The target is a DUF4189 domain-containing protein from the bacterium Dyella, and the sequence used here may be just one domain of it. The binding site combines a helix bearing both greasy and positively charged side chains, a neighboring strand and nearby loops.

Target sequence: MNKNMIKWIIGATLLLVTTLTHAQAGPCPPGMSEYPGSNGIPSCGPLRSDYEQPKGYWADQWAAVARSNNGTDGFALDQPNEETAKQASLENCTVMGGTQCAVEVTYKNTCIAVAKGVDEAGQAHSTISTAGTPRGAMKEALKTCKKTSEKHSCQLSGIACGLPKWVSY

The binder is a 78-residue miniprotein that meets this site with its third and fourth helices.

Starting sequence: DEELEELVEELQELIDSEPDNKEILEAKFKRLKSAVKEKDWDAVLYKLAQLASAMSSLSPEQKEKFFSVLQKIVEEED

Backbone model:
């Protein structure tokens, strides 16, 4: 927008960084309490004792990768549950031309990246890596691909992040 | 980077052609444009990853170009 708004945002961000550093000493930020999350992932929310009506919740977002025997992958993300993610990944794998598609992995609350390469014998390989950020997932997938394939043949072919989503009432 | 700007323009055209999720895609695309303007490359990667996941109708050629840009961004900062 304008330069003055950007300077205000940057200044406020620096203050938030110092408070975030302080908050790393506990399981949740000050003024919040830990709630059991779905599927065992803890969440932070309003204080429990007098406020049992939270303004929202952290929803899991499921993802899945389906793999074919002809090198095509199908991705699904932002799914409400594991089963829906599996079905969507199989459909996507088939639509993209995959044959004998099968679900290879399901996951939630992370990023996944796929890299493909060709080894010295001409055999195609694909690697799947996960990380908490898209950069980390993509770097790890490329790094792993370069261990088993020719460096210049390695290419990213997939990226999907399924991080928890705040849902307001 | 001129390749990133070309990708952004191509993505805008793709968003305009996908009526099913247009409102959601436009919101994500607006945030992508802001991140590119601020040269926040980690945010650019994040928004591109979200867009890639939401866009199921990309042609093989468009996917190749999309991921080549992502790969360049990831490798350039190493």
């Amino acid at each position: 927008m304008n330069k003055n708004m950007i300077k205000w945002i940057i200044g406020a961000t620096l203050l938030l960084v110092t408070t975030l550093t302080h908050a790393q000493a506990g399981p949740c930020p000050p003024g919040m309490s830990e709630y059991p999350g779905s599927n065992g992932i803890p969440s932070c929310g309003p204080l429990r004792s007098d406020y049992e009506q939270p303004k929202g919740y952290w929803a899991d977002q499921w993802a899945a990768v389906a793999r074919s025997n002809n090198g095509t992958d199908g991705f699904a993300l932002d799914q409400p549950n594991e089963e829906t993610a599996k079905q969507a990944s199989l459909e996507n794998c088939t639509v993209m031309g995959g044959t004998q598609c099968a679900v290879e992995v399901t996951y939630k609350n992370t990023c996944i990246a796929v890299a493909k390469g060709v080894d010295e014998a001409g055999q195609a390989h694909s690697t799947i890596s996960t990380a908490g950020t898209p950069r980390g997932a993509m770097k790890e997938a490329l790094k792993t691909c370069k261990k088993t394939s020719e460096k210049h043949s390695c290419q990213l072919s997939g990226i999907a992040c399924g991080l928890p989503k705040w849902v307001s009432y | 980077d001129e390749e990133l700007e070309e990708l952004v323009e191509e993505l805008q055209e793709l968003i305009d052609s996908e009526p099913d999720n247009k409102e959601i895609l436009e919101a994500k695309f607006k945030r992508l444009k802001s991140a590119v303007k601020e040269k926040d490359w980690d945010a650019v990667l994040y928004k591109l990853a979200q867009l890639a996941s939401a866009m199921s109708s990309l042609s093989p050629e468009q996917k190749e170009k999309f991921f080549s840009v992502l790969q360049k961004i990831v490798e350039e900062e190493d």

All structures and binding effects described here are computed, not measured. Each mutant is built from and compared with the baseline, the best design so far.

What do Y46F, A49F and E75I do together?

Result: The mutant scores below the baseline, with no reliable binding pose. Originally, binder Y46 touches target P134 and L163, A49 sits against target P134 and I159, and E75 forms a salt bridge with target K146. Crowding at 49 or the missing charge at 75 could be responsible.

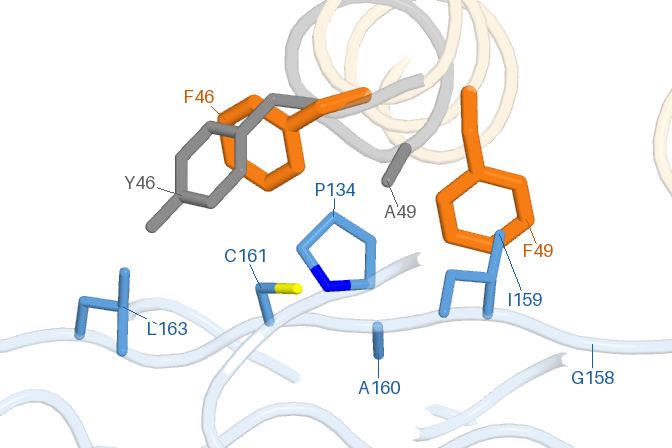
Y46F and A49F are overlaid on the earlier pose, with old side chains gray, new ones orange, and target P134, G158, I159, A160, C161 and L163 blue. Only one of the repeated predictions is pictured each time, with dashes for its possible hydrogen bonds; only those that persist from model to model count as bonds in the text.

How does the binder respond to E6K and E77I?

Result: It comes out ahead in the prediction and becomes the baseline. Position 6, in helix 1, makes no lasting target contact either way. In helix 4, I77 rests against target R135, while binder D78 takes over the salt bridge that E77 made with it. Arginine has a greasy stem and a charged tip, so this arrangement may suit both parts, though neither mutation is tested alone.

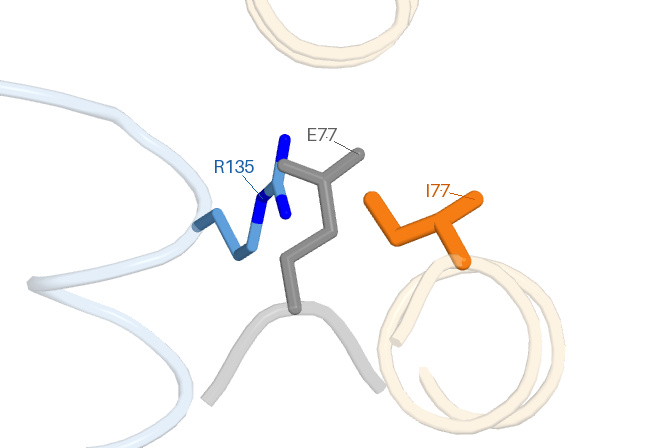
E77I is shown beside target R135, with the old binder laid onto the new pose.

What about A49E, K63I and L70H?

Result: This mutant falls far behind and cannot be placed confidently on the target. In the baseline, A49 touches target I159, K63 touches target M96, and L70 touches target M138. Putting a charge at 49 and a polar ring at 70 plausibly spoils two hydrophobic contacts at once.

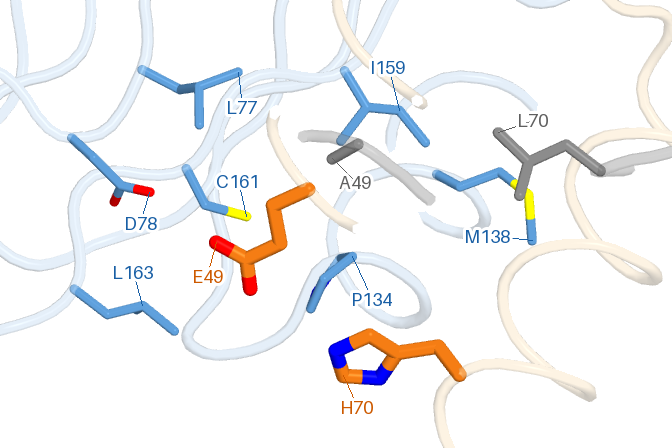
A49E and L70H appear among target residues including P134, M138 and I159.

Where do S56V, F67I and D78E leave the design?

Result: It is inferior by the score. Binder F67 lies along the target strand from L156 to I159, whereas I67 reaches only L156 and S157. At the binder's tail, E78 loses both salt bridges, to target R135 and K139, and loop position 56 gives up a faint touch on target M96. Binder L70 also leaves target M138, so a thinner interface is the likely cause.

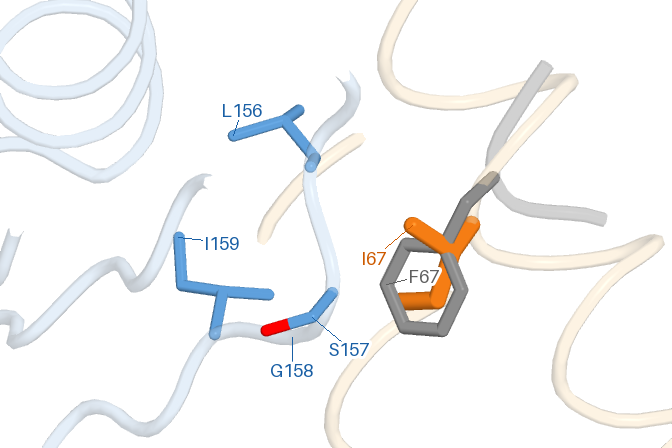
F67I is shown with target L156, S157, G158 and I159.

What happens with Q50E and I77L?

Result: The two designs score about level, and the baseline stays. Binder Q50, in helix 3, hydrogen-bonds to the target's D78, and E50 puts a like charge there instead. Leucine at 77 meets target R135 much as isoleucine does, though the binder's own D78 loses its bridge to that arginine. These changes look unfavorable, so the contacts do not explain the tie.

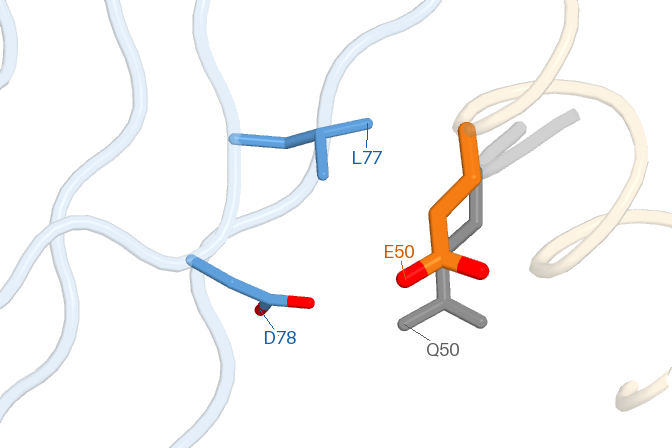
Q50E is drawn with target L77 and D78.

How do D42E, L45A and Q50N, all in helix 3, fare?

Result: They score above the baseline, and all three are carried forward. E42 keeps the salt bridge to target R135 and now lies against that residue instead of target T133. A45 retains only R135 from leucine's contacts with target P134, R135 and M138, while N50 lets go of target L77 and D78. Perhaps less bulk lets the helix settle better, even with fewer contacts.

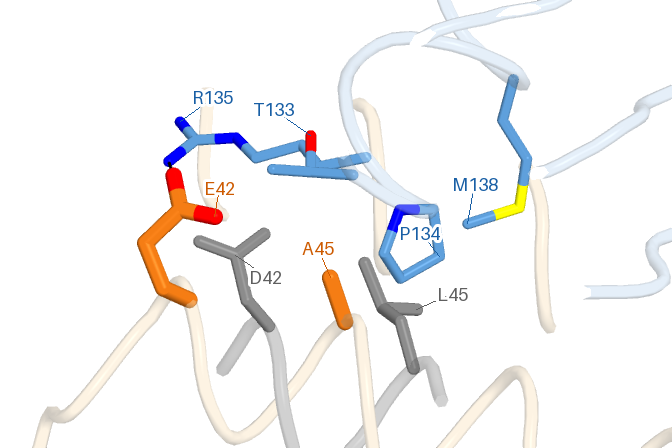
L45A and D42E are shown with target T133, P134, R135 and M138.

What follows from A45L, S53V and S56G?

Result: The mutant comes out behind in the prediction. L45 regains target P134 and M138, V53 stays against target L77, and G56 only grazes target V95 and M96. Binder E42 and Y46 even add contacts, so the contacts alone do not account for the decline.

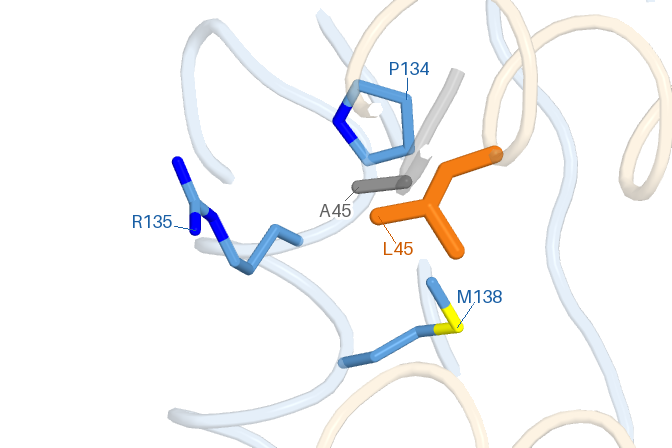
A45L is drawn beside target P134, R135 and M138.

And if the mutations are D1M and A52M?

Result: The design scores far below the baseline, and its pose becomes uncertain. Binder D1 has no stable target contact, while A52, in helix 3, just brushes target I159. That light touch may mark a tight space with no room for methionine.

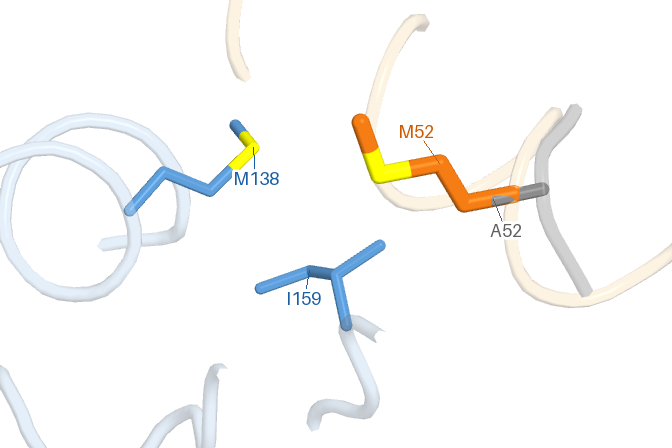
A52M is overlaid on the earlier pose near target M138 and I159.

What does A45L do on its own?

Result: Leucine is inferior to alanine by the score. A45 rests against target R135, whereas L45 here only skims target M138, and binder I77 loses a backbone hydrogen bond to R135. This isolates a preference for the smaller residue at 45, possibly because leucine shifts how the helices meet.

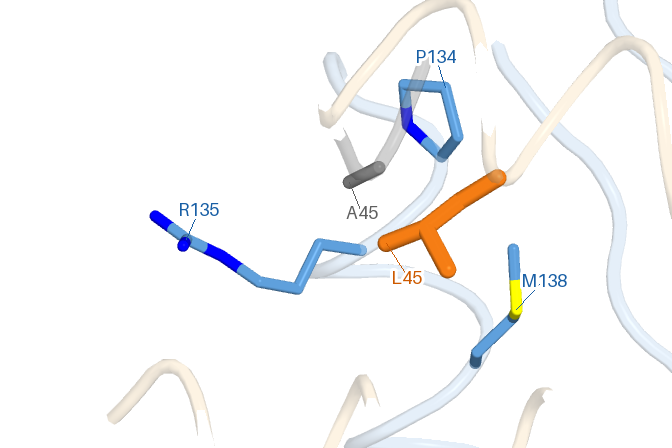
The single mutation A45L appears with target P134, R135 and M138.

What if A45L comes with K63V and I77Q?

Result: The combination lands far behind in the prediction. L45 contacts target P134, R135 and M138, but the short V63 hardly reaches target M96, which lysine lies against. Q77 touches target R135 without the earlier backbone hydrogen bond, and binder E64 loses its backbone hydrogen bond to target Q155. These helix 4 losses may add to the cost of leucine.

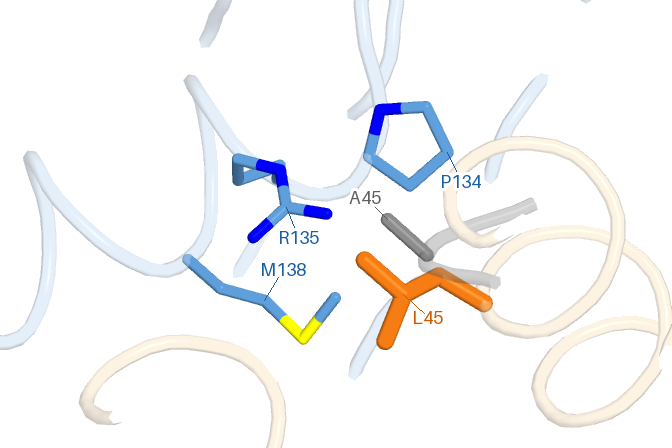
Target P134, R135 and M138 are drawn around this mutant's A45L.

How does the pair E42D and A52M perform?

Result: It scores far below the baseline, with no dependable pose. D42 shortens the acid that pairs with target R135, although aspartate makes that bridge in the starting design. Suspicion falls more on M52, near target I159, since both mutants carrying it lose a clear pose.

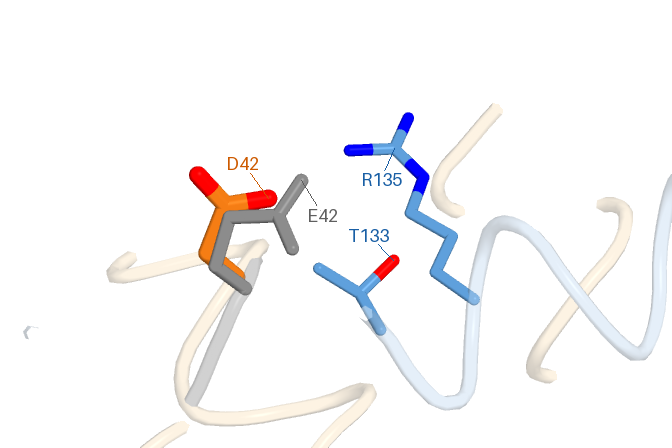
E42D is overlaid on the earlier pose beside target T133 and R135.

What comes of A45G, K63R and E64Q?

Result: The mutant is superior by the score and becomes the baseline. G45 only lightly touches target P134, R135 and M138. In helix 4, R63 keeps the contact with target M96, Q64 keeps the backbone hydrogen bond to target Q155, and E75 regains its bridge to target K146. Glycine usually destabilizes helices, but the extra room may outweigh that here. Its share of the gain is not isolated.

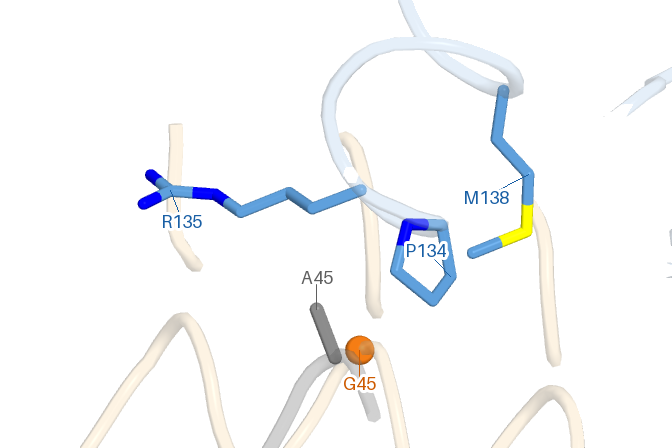
A45G is shown with target P134, R135 and M138.

What is the effect of E42D with Y46F?

Result: The prediction is essentially unchanged, so neither is kept. D42 still bridges to target R135, which binder W41 now also touches. F46 holds on to target P134 and L163 and adds T133, suggesting that the ring matters more than tyrosine's hydroxyl.

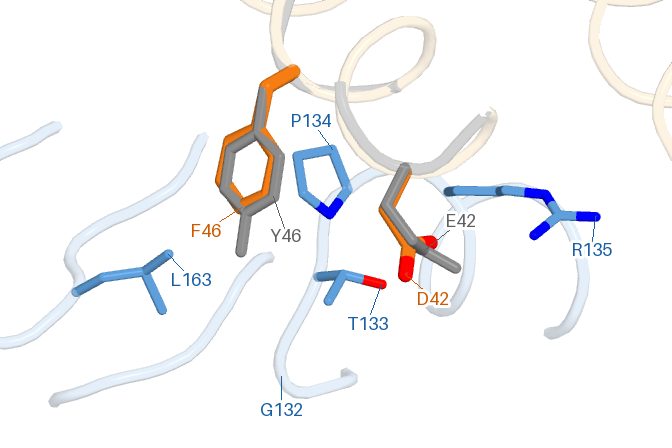
Y46F and E42D appear with target G132, T133, P134, R135 and L163.

How does A43E alone compare?

Result: It comes out ahead and joins the baseline. Neither residue at this helix 3 position makes a steady contact with the target. Next door, binder E42 gains a hydrogen bond to target T133, while Q64 loses its bond to target Q155. Extra negative charge may suit the positive target helix, but the contacts offer no direct explanation.

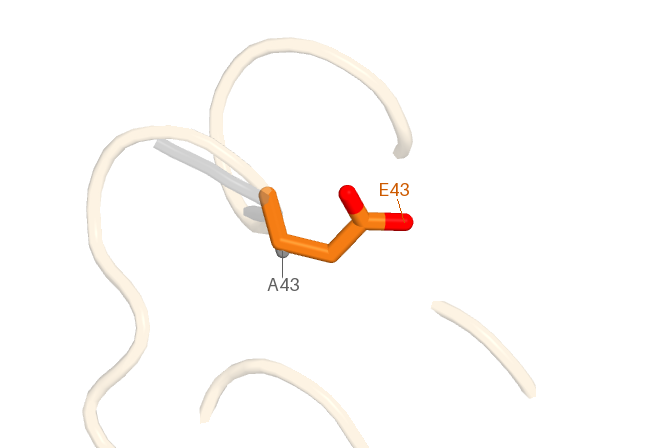
A43E is shown with no target residue close enough to draw.

Where do E42D, A49G and V74A lead?

Result: The mutant is far inferior by the score and has no trustworthy pose. Each mutation trims a contacting side chain: E42 meets target T133 and R135, A49 meets target P134 and I159, and V74 meets target M138. Since D42 is tolerated alongside Y46F, lost hydrophobic packing or a second glycine weakening helix 3 seems the likelier cause.

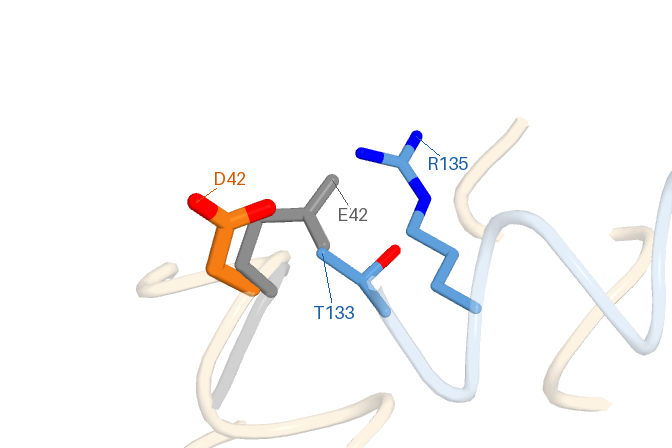
E42D is laid onto the earlier pose with target T133 and R135.

What do A52R, F67W and V74I bring?

Result: The design scores far below the baseline, and no convincing pose emerges. All three enlarge side chains facing the target: A52 near its I159, F67 along its L156 to G158, and V74 on its M138. Crowding is plausible, as is the cost of burying arginine's charge, but the effects cannot be separated.

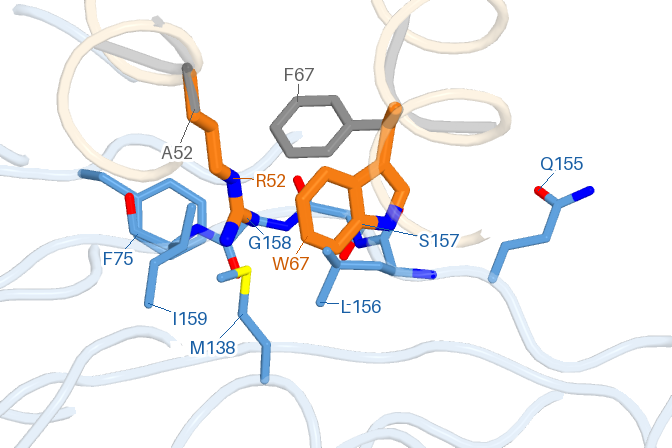
F67W and A52R are overlaid on the earlier pose with target F75, M138 and Q155 through I159.

How about S56D and D78I?

Result: This mutant comes out far behind in the prediction. D56 lies against target M96 as serine does, but brings a charge to a greasy neighbor. I78 still touches target K139 but cannot form aspartate's salt bridge. Either change could contribute.

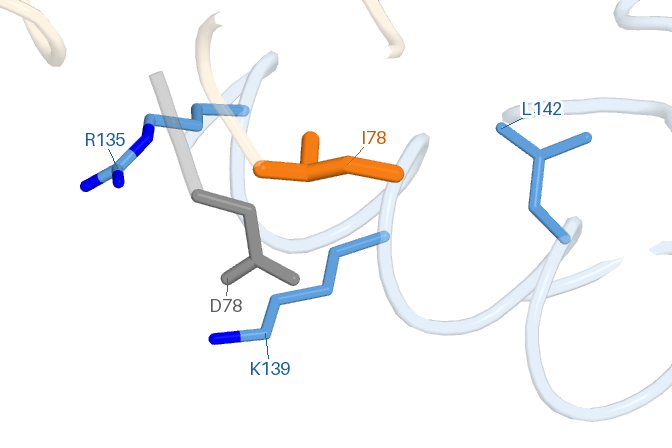
D78I is shown with target R135, K139 and L142.

The best design overall is the baseline reached with A43E, which scores far above the start and has a confidently predicted interface. Relative to the start, it carries E6K, D42E, A43E, L45G, Q50N, K63R, E64Q and E77I.

Final sequence: DEELEKLVEELQELIDSEPDNKEILEAKFKRLKSAVKEKDWEEVGYKLANLASAMSSLSPEQRQKFFSVLQKIVEEID

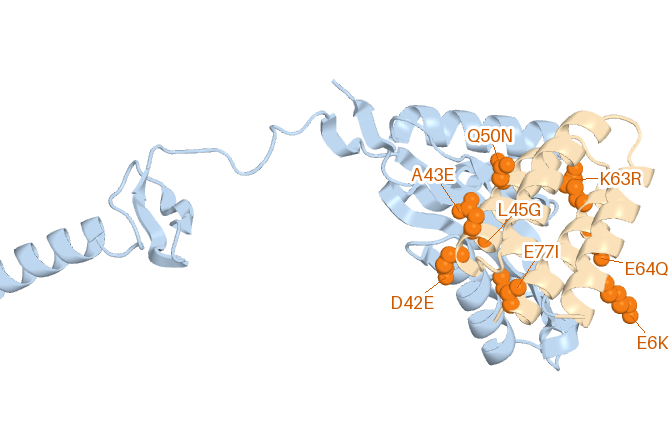
The final complex shows the target in pale blue and the binder in pale orange, with orange spheres marking side chains that differ from the start.

For this target, the predictions favor a snug hydrophobic center edged with acids. Binder E42, E75 and D78 pair with target R135, K146 and K139, respectively, and aspartate also appears workable at 42. The favored designs put isoleucine or leucine at 77 against target R135, and glutamate at 43 helps without a direct contact.

In the center, the predictions favor an aromatic ring at binder 46 against target P134 and L163, phenylalanine at 67 along the target strand, and L48 and V74 on target M138. Binder Q71, never varied, hydrogen-bonds to the backbone of target C154 and L156. At the edge, binder S53 meets target L77, while S56 and R63 meet target M96.

Along helix 3, the predictions favor small residues: glycine or alanine at 45, and alanine at 49 and 52. Leucine at 45 is the best-isolated choice to avoid. Evidence from combined mutations also argues against enlarging 52, replacing A49, F67 or V74, and giving up the salt bridge at the binder's tail.